# Nanobody design against a DUF6504 domain-containing protein

The target was a DUF6504 domain-containing protein from Arthrobacter.

Target sequence: MTAHQVDEIDPGSRPLNEEADIRFTARDEPLALRWRGSIWQVRGEPLRWSSSRSWWEPDPAGIMGQGSIMTMQYWRFRAQTGPASPILVFDICSDPRWEGWRLVRVTNLAVH

Starting nanobody (numbered sequentially, not by an antibody scheme): QVQLVESGGGLVQAGGSLRLSCTASGYTGIIDLWAWYRQAPGKERELVAAILIDGPTAYADSVKGRFTISRDNTKNTVSLQMDSLKPEDTAVYYCNAEVFDDDDGVLDLFWGQGTQVTVSS

Computed backbone of the complex, before any changes:
Amino acid sequence: MTAHQVDEIDPGSRPLNEEADIRFTARDEPLALRWRGSIWQVRGEPLRWSSSRSWWEPDPAGIMGQGSIMTMQYWRFRAQTGPASPILVFDICSDPRWEGWRLVRVTNLAVH
Amino acid sequence: QVQLVESGGGLVQAGGSLRLSCTASGYTGIIDLWAWYRQAPGKERELVAAILIDGPTAYADSVKGRFTISRDNTKNTVSLQMDSLKPEDTAVYYCNAEVFDDDDGVLDLFWGQGTQVTVSS
């Protein structure tokens, strides 16, 4: 029975724009993400950075005012649903135009 | 096969500087992320600095303002300029690369062999 109930999540490297249902530690670091019906536990040290523009967006004509200069906040973290499950890399973004965090990229990880 | 080779480690007095370098060879795809990690004896490996392909950087709080990460995409090299070194910076430093393979959308994670940095007081 359980051998036939394999979760067929295969994200590849997908650009996304979904609300990120994410829990943070008391130090404001990603702890867990609920995604596609599962809880993904963060593993290792998350990476945080900021950017003055979306990586994929053309500069929209003044949508955010003065040449679309907005500071976006990002986290990248690795997570899995259990110790024997595949590890994925998640990128989340905090955009001043949106409330909360948005899941913007999910990528399979192969460790060598 | 893919190799990451670190160089530039050594012994330096507190307050001094070192520059680490790491060069990648044998990979296919694009290096999306370079990072430096370090591991002191008896401690877990920790992130020191990271740089993405389009330029954004991140630093551990303990090194902000003292360390600078940079990358040269034409030479497939990442560097870590380490200034104002302290004895607590003593560790083996590892370069790390996440290589994006556009054919299957997978990030391939590679590690270097490590280079020792020792900061004497």
């Amino acid at each position: 029975m359980t051998a036939h109930q394999v979760d067929e999540i295969d994200p590849g490297s997908r650009p996304l724009n979904e609300e990120a249902d994410i829990r943070f530690t008391a130090r404001d670091e990603p702890l867990a993400l609920r995604w596609r019906g599962s809880i993904w536990q963060v593993r290792g040290e998350p990476l945080r950075w900021s950017s003055s523009r979306s990586w994929w967006e053309p500069d929209p004509a003044g949508i955010m005012g003065q040449g679309s200069i907005m500071t976006m906040q990002y986290w990248r973290f690795r997570a899995q649903t259990g110790p024997a499950s595949p590890i994925l890399v998640f990128d989340i973004c905090s955009d001043p135009r949106w409330e909360g965090w948005r899941l913007v990229r999910v990528t399979n990880l192969a460790v060598h | 096969q893919v190799q990451l080779v670190e160089s530039g480690g050594g012994l330096v007095q507190a307050g001094g500087s070192l520059r680490l370098s790491c060069t990648a060879s044998g990979y296919t795809g694009i290096i999306d992320l370079w990072a430096w990690y370090r591991q002191a004896p008896g401690k877990e490996r920790e992130l020191v600095a990271a740089i993405l392909i389009d330029g954004p950087t991140a630093y551990a709080d303990s090194v902000k303002g003292r360390f600078t990460i940079s990358r040269d995409n034409t030479k497939n090299t990442v560097s870590l300029q380490m200034d104002s070194l302290k004895p607590e910076d003593t560790a083996v430093y590892y370069c790390n690369a996440e290589v994006f393979d556009d054919d299957d959308g997978v990030l391939d994670l590679f590690w270097g062999q490590g280079t020792q940095v020792t900061v004497s007081s």

Nothing was measured in the lab: all structures and effects on binding were computed predictions.

## CDR2 and the target strand at Leu47 and Trp49

Trial 1 made the change p.Leu52Pro in the binder's CDR2, where the leucine rested against the target's Trp49. The predicted outcome for binding was a steep decline from the starting design. The variant could not be placed reliably on the target. Proline restricts the backbone and removes an amide hydrogen, which this version of the loop may not have accommodated.

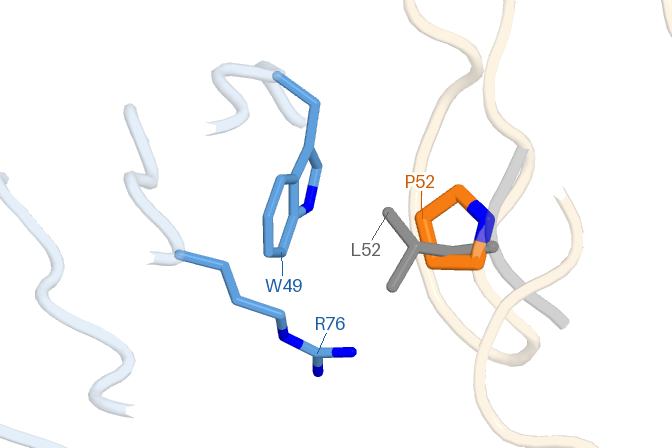
The change p.Leu52Pro, with the old side chain in gray, the new one in orange and the target's Trp49 and Arg76 in blue. Here and below, any dashes link polar atoms that lie close in one sampled model; the discussion ignores those that don't recur across predictions.

Trial 2, p.Ala58Gly, removed a CDR2 methyl group that lay against the target's Leu47. With glycine installed, the nanobody was predicted to be an inferior binder to the starting design. No dependable model of the complex emerged. Losing a small nonpolar contact and loosening the backbone could both have contributed.

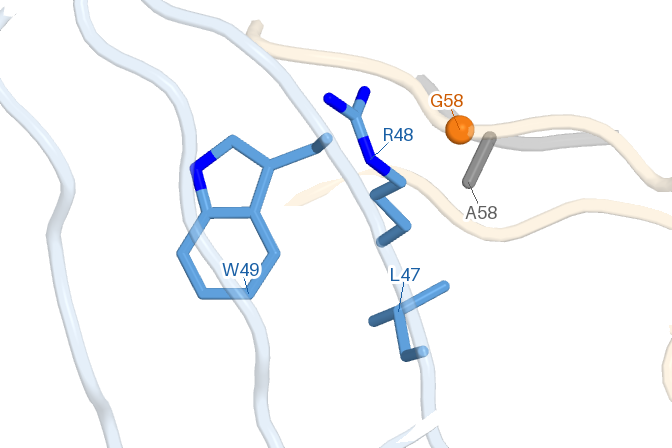
The change p.Ala58Gly beside the target's Leu47, Arg48 and Trp49.

## CDR3 between the target's Ser13 and C-terminal strand

Trial 3 introduced p.Phe100Asn in CDR3, where the aromatic ring touched the target's Ser13 and Thr107. Given this change, the variant was expected to roughly equal the starting design, and it was not kept. The asparagine only grazed the target's Arg105, while the binder's Leu109 gained a contact with the target's own Leu109. The ring seemed dispensable in this design, perhaps because packing elsewhere compensated.

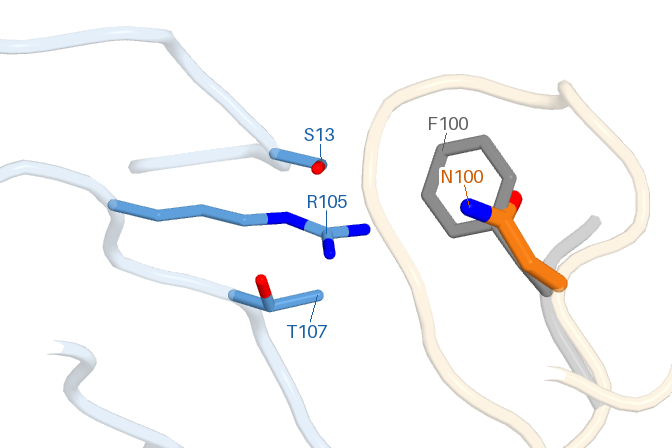
The change p.Phe100Asn with the target's Ser13, Arg105 and Thr107.

Trial 4, p.Gly105Tyr, replaced a CDR3 glycine whose backbone was hydrogen-bonded to that of the target's Ser13. The predicted effect on affinity was strongly detrimental. The variant's position on the target was uncertain. Glycine permits tight turns and close backbone approaches, and a bulky tyrosine may have prevented either.

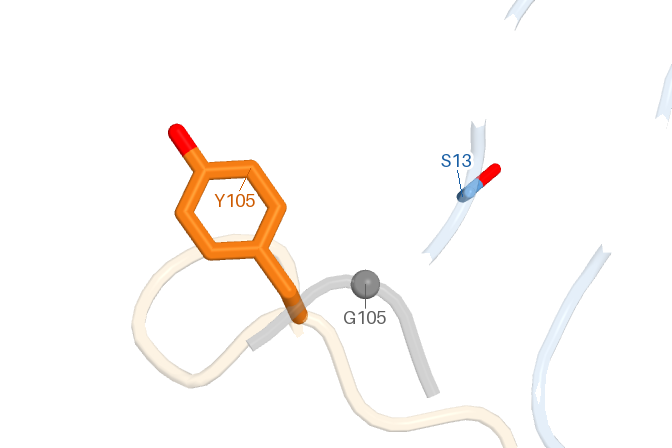
The change p.Gly105Tyr near the target's Ser13, with the variant laid onto the earlier design's pose.

Trial 5 tested p.Leu107Gln. This CDR3 leucine sat against the target's Val89 and Thr107, and its backbone paired with the target's Asn108 and Ala110. Carrying glutamine, the binder was predicted to interact far more weakly than the starting design. No convincing bound arrangement was found. A polar amide probably suited this largely nonpolar spot poorly, since it would have had to shed water with little in return.

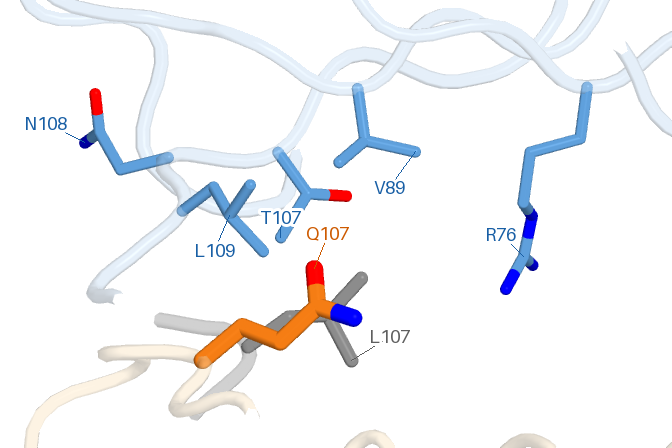
The change p.Leu107Gln, overlaid on the earlier design's pose, among the target's Val89, Thr107 and Asn108.

Trial 6, p.Phe100Glu, put an acid in place of the ring that contacted the target's Ser13 and Thr107. Its computed effect on binding was about neutral, so the starting design remained the best design so far. The glutamate formed a salt bridge with the target's Arg105, which may have just offset the lost packing.

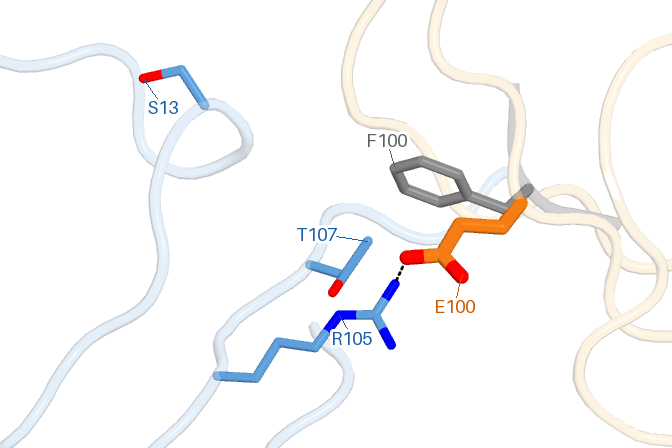
The change p.Phe100Glu beside the target's Ser13, Arg105 and Thr107.

## CDR2 along target residues Leu47 to Ser50

Trial 7 made the change p.Pro56Gly in CDR2, where the proline ring lay against the target's Trp49. The predicted outcome for binding was an improvement, and this variant became the best design so far. The glycine only brushed the target's Trp49 and Ser50, and the binder's Asp108 gained a contact with the target's Ala110. Packing was lost between binder Leu33 and target Leu47 and between binder Leu109 and target Arg78, as was a backbone hydrogen bond from the binder's framework Leu47 to the target's Glu45.

These contacts did not explain the gain. Possibly glycine relieved a backbone constraint imposed by proline.

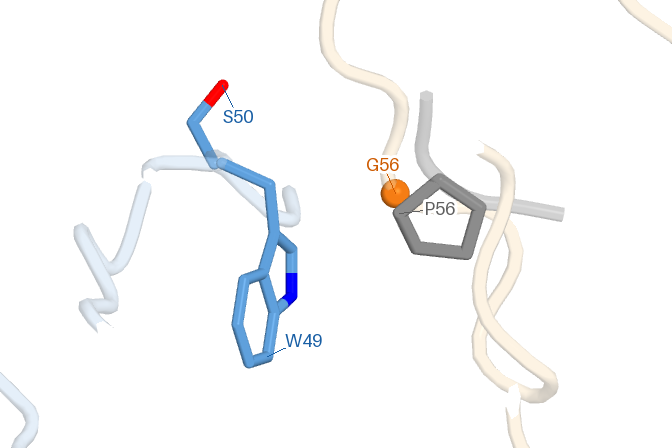
The change p.Pro56Gly next to the target's Trp49 and Ser50.

Trial 8 added p.Ala50Val to the Gly56 design, enlarging a CDR2 alanine that touched the target's Leu47. With valine installed, the nanobody was predicted to be a far inferior binder. It could not be positioned with any certainty. Valine is nonpolar like alanine, so the likely problem was a lack of room for its branched side chain.

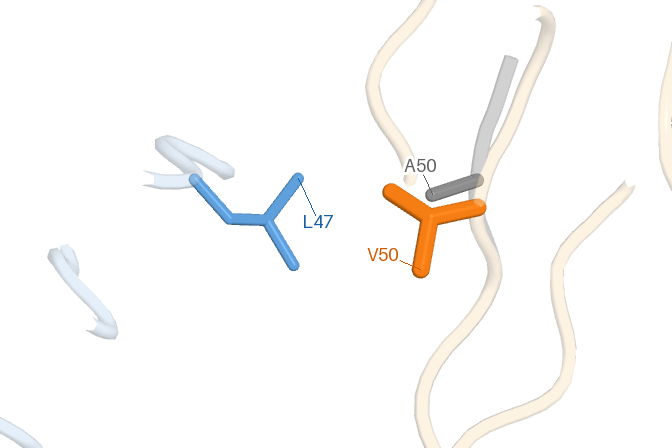
The change p.Ala50Val beside the target's Leu47.

## CDR3 and CDR1 across the target's strands

Trial 9 tested p.Leu107Phe. In the best design so far, this leucine contacted the target's Val89 and made backbone hydrogen bonds with the target's Asn108 and Ala110. Given phenylalanine, the variant was expected to fall far short of that design. No reliable complex was obtained. Since both a polar and a larger nonpolar replacement fared badly, the site probably depended on leucine's shape as well as its hydrophobicity.

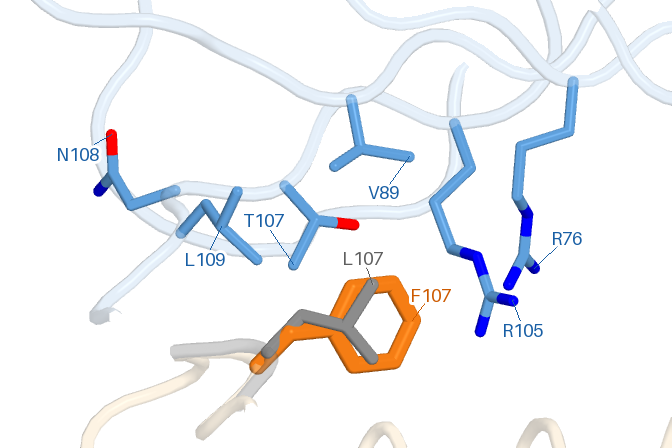
The change p.Leu107Phe among the target's Arg76, Val89, Thr107 and Asn108.

Trial 10, p.Leu33Thr, altered a CDR1 leucine that now only skimmed the target's Leu47 and Arg76. The modelled effect on affinity was severely detrimental. The binding mode was left unresolved, and such light contacts did not account for so large a loss. The leucine may have supported the neighboring binder loops in a way that the shorter, more polar threonine could not.

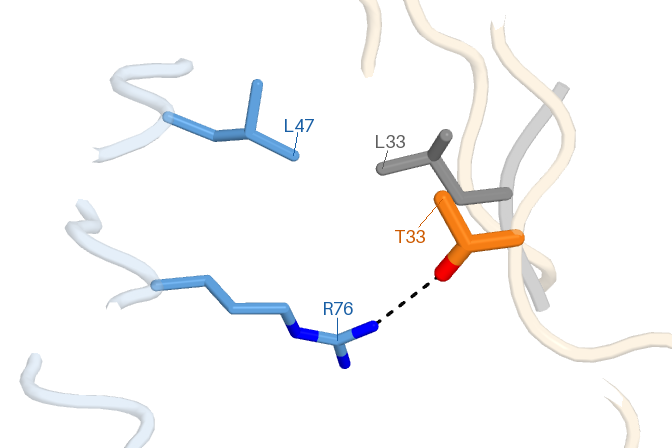
The change p.Leu33Thr near the target's Leu47 and Arg76.

Trial 11 applied p.Phe100Glu to the Gly56 design, in which the ring still lay against the target's Ser13 and Thr107. Carrying glutamate, the binder formed a predicted interaction far weaker than that of the best design so far. Yet the glutamate hydrogen-bonded to the target's Ser13 and met the target's Arg105 through both packing and a salt bridge. The binder's Leu109 gained backbone hydrogen bonds with the target's Ala110 and His112 and a contact with the target's Val111, while binder Asp108 lost its contact with target Ala110.

The contacts offered no clear reason for the drop. The same change had been neutral in trial 6, so its cost apparently depended on the residue at binder position 56.

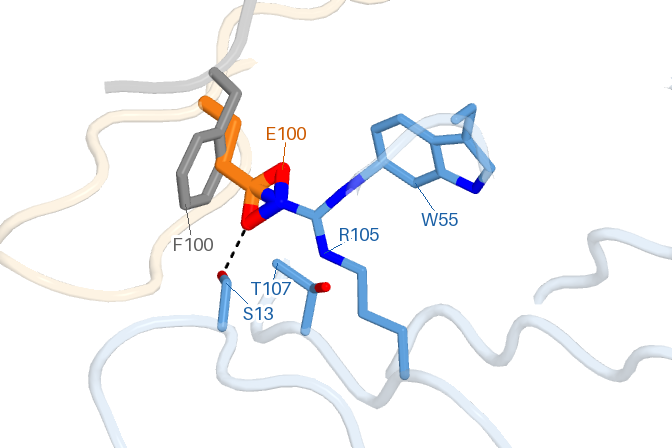
The change p.Phe100Glu with the target's Ser13, Trp55, Arg105 and Thr107.

## The target's Trp49 and its interface arginines

Trial 12, p.Leu52Asp, replaced the CDR2 leucine that leaned on the target's Trp49. Its predicted effect on binding was highly unfavorable relative to the best design so far. The variant had no trustworthy placement. A short, charged side chain was probably a poor partner for the broad nonpolar face of tryptophan.

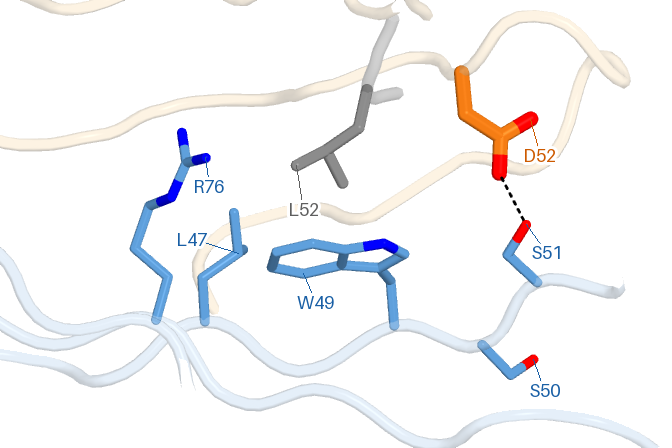
The change p.Leu52Asp near the target's Leu47, Trp49 and Arg76.

Trial 13 made the change p.Asp32Asn in CDR1, where the aspartate formed salt bridges with the target's Arg76 and Arg105. The predicted outcome for binding was a large decline. The complex could not be modelled with confidence. Asparagine is nearly the same size as aspartate but neutral, which pointed to the lost charge as the cause.

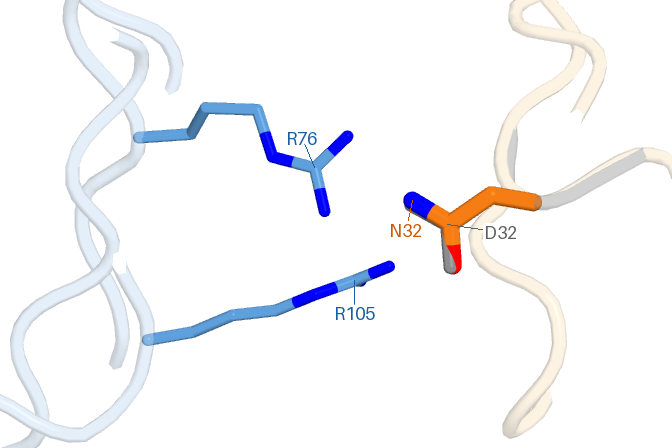
The change p.Asp32Asn, laid onto the earlier design's pose, with the target's Arg76 and Arg105.

Trial 14, p.Asp32Glu, lengthened the same acid that paired with the target's Arg76 and Arg105. With glutamate installed, the nanobody was predicted to be about equivalent to the best design so far, and aspartate was retained. Both salt bridges persisted. Elsewhere, binder Leu33 regained its packing with target Leu47, binder Leu109 gained a backbone hydrogen bond with target Ala110 and a contact with target Val111, and binder Asp108 lost its contact with target Ala110. Together with trial 13, this suggested that charge mattered more than length here.

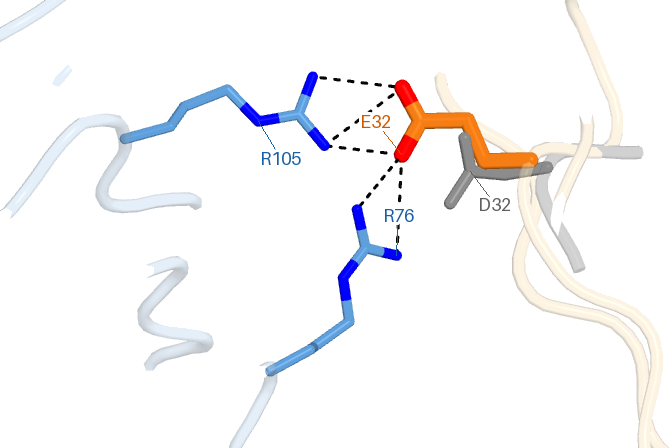
The change p.Asp32Glu with the target's Arg76 and Arg105.

Trial 15 applied p.Leu52Pro to the Gly56 design, again replacing the leucine that touched the target's Trp49. Given this change, the variant was expected to surpass the best design so far, and it was carried forward. The proline kept the contact with the target's Trp49. The binder's Thr57 gained a backbone-to-backbone hydrogen bond with the target's Ser50, and the binder's Leu33 settled against the target's Leu47.

This variant differed from that of trial 1 only at binder position 56. A plausible reading was that prolines at both 52 and 56 overconstrained CDR2, whereas glycine at 56 let the loop accept the new proline and align with the target strand.

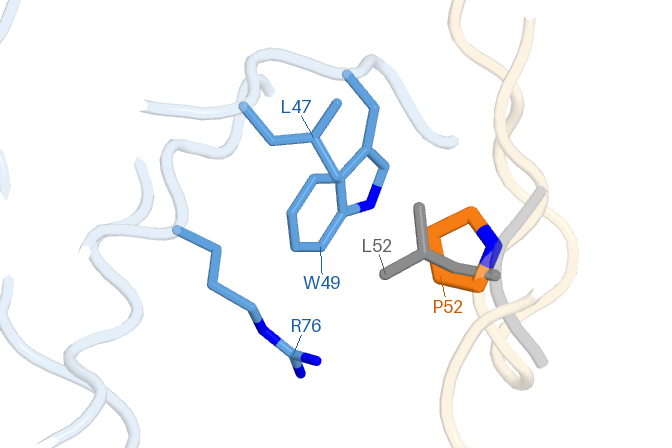
The change p.Leu52Pro beside the target's Leu47, Trp49 and Arg76.

Trial 16 added p.Leu109Glu to the design carrying Pro52 and Gly56. There, this CDR3 leucine made only glancing contact with the target's Arg78 and Leu109. The predicted effect on affinity was beneficial, and the change was kept. The glutamate formed a salt bridge with the target's Arg78. The gain likely came from replacing an underused nonpolar side chain with one that complemented the nearby positive charge.

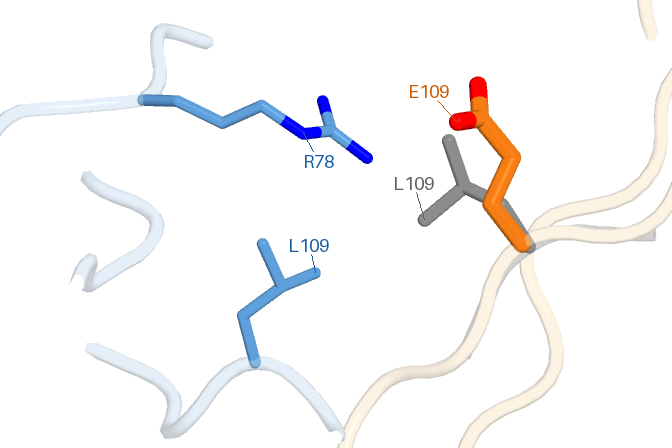
The change p.Leu109Glu in the binder, with the target's Arg78 and Leu109.

## The whole interface

The best design overall carried p.Leu52Pro + p.Pro56Gly + p.Leu109Glu. It was predicted to bind far better than the starting nanobody, and its interface was modelled with confidence.

Final sequence: QVQLVESGGGLVQAGGSLRLSCTASGYTGIIDLWAWYRQAPGKERELVAAIPIDGGTAYADSVKGRFTISRDNTKNTVSLQMDSLKPEDTAVYYCNAEVFDDDDGVLDEFWGQGTQVTVSS

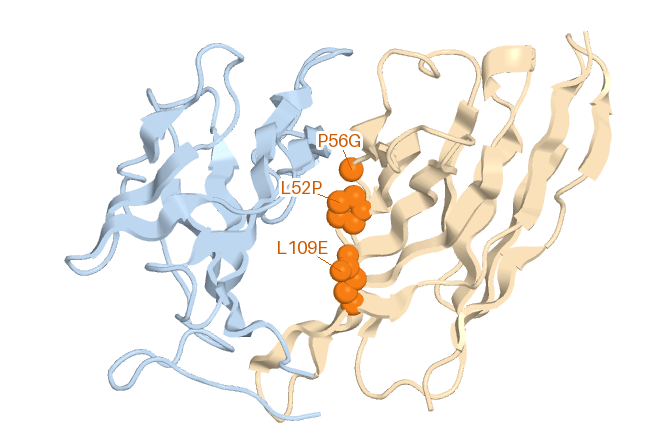
The whole final complex, with the target in pale blue, the binder in pale orange and the side chains that differ from the start as orange spheres.

The predictions favored acidic binder residues facing the target's arginines: Asp32 opposite Arg76 and Arg105, Glu109 opposite Arg78, and Glu98, which was never varied, opposite Arg76 and Arg78. Either acid served at position 32, but a neutral amide did not. A salt bridge was no guarantee, however. Glutamate at binder position 100 was neutral at best, leaving phenylalanine against the target's Thr107 as the safer choice.

Around the target's Leu47 and Trp49, the predictions favored nonpolar binder residues of particular sizes: leucine at 33, alanine at 50 and 58, and proline at 52 when accompanied by glycine at 56. In CDR3 they favored glycine at 105 and leucine at 107, the latter resting on the target's Val89 and pairing its backbone with the target's Asn108 and Ala110. They argued against polar replacements at binder positions 33, 52 and 107, extra bulk at 50, 105 and 107, glycine at 58, and prolines at 52 and 56 together.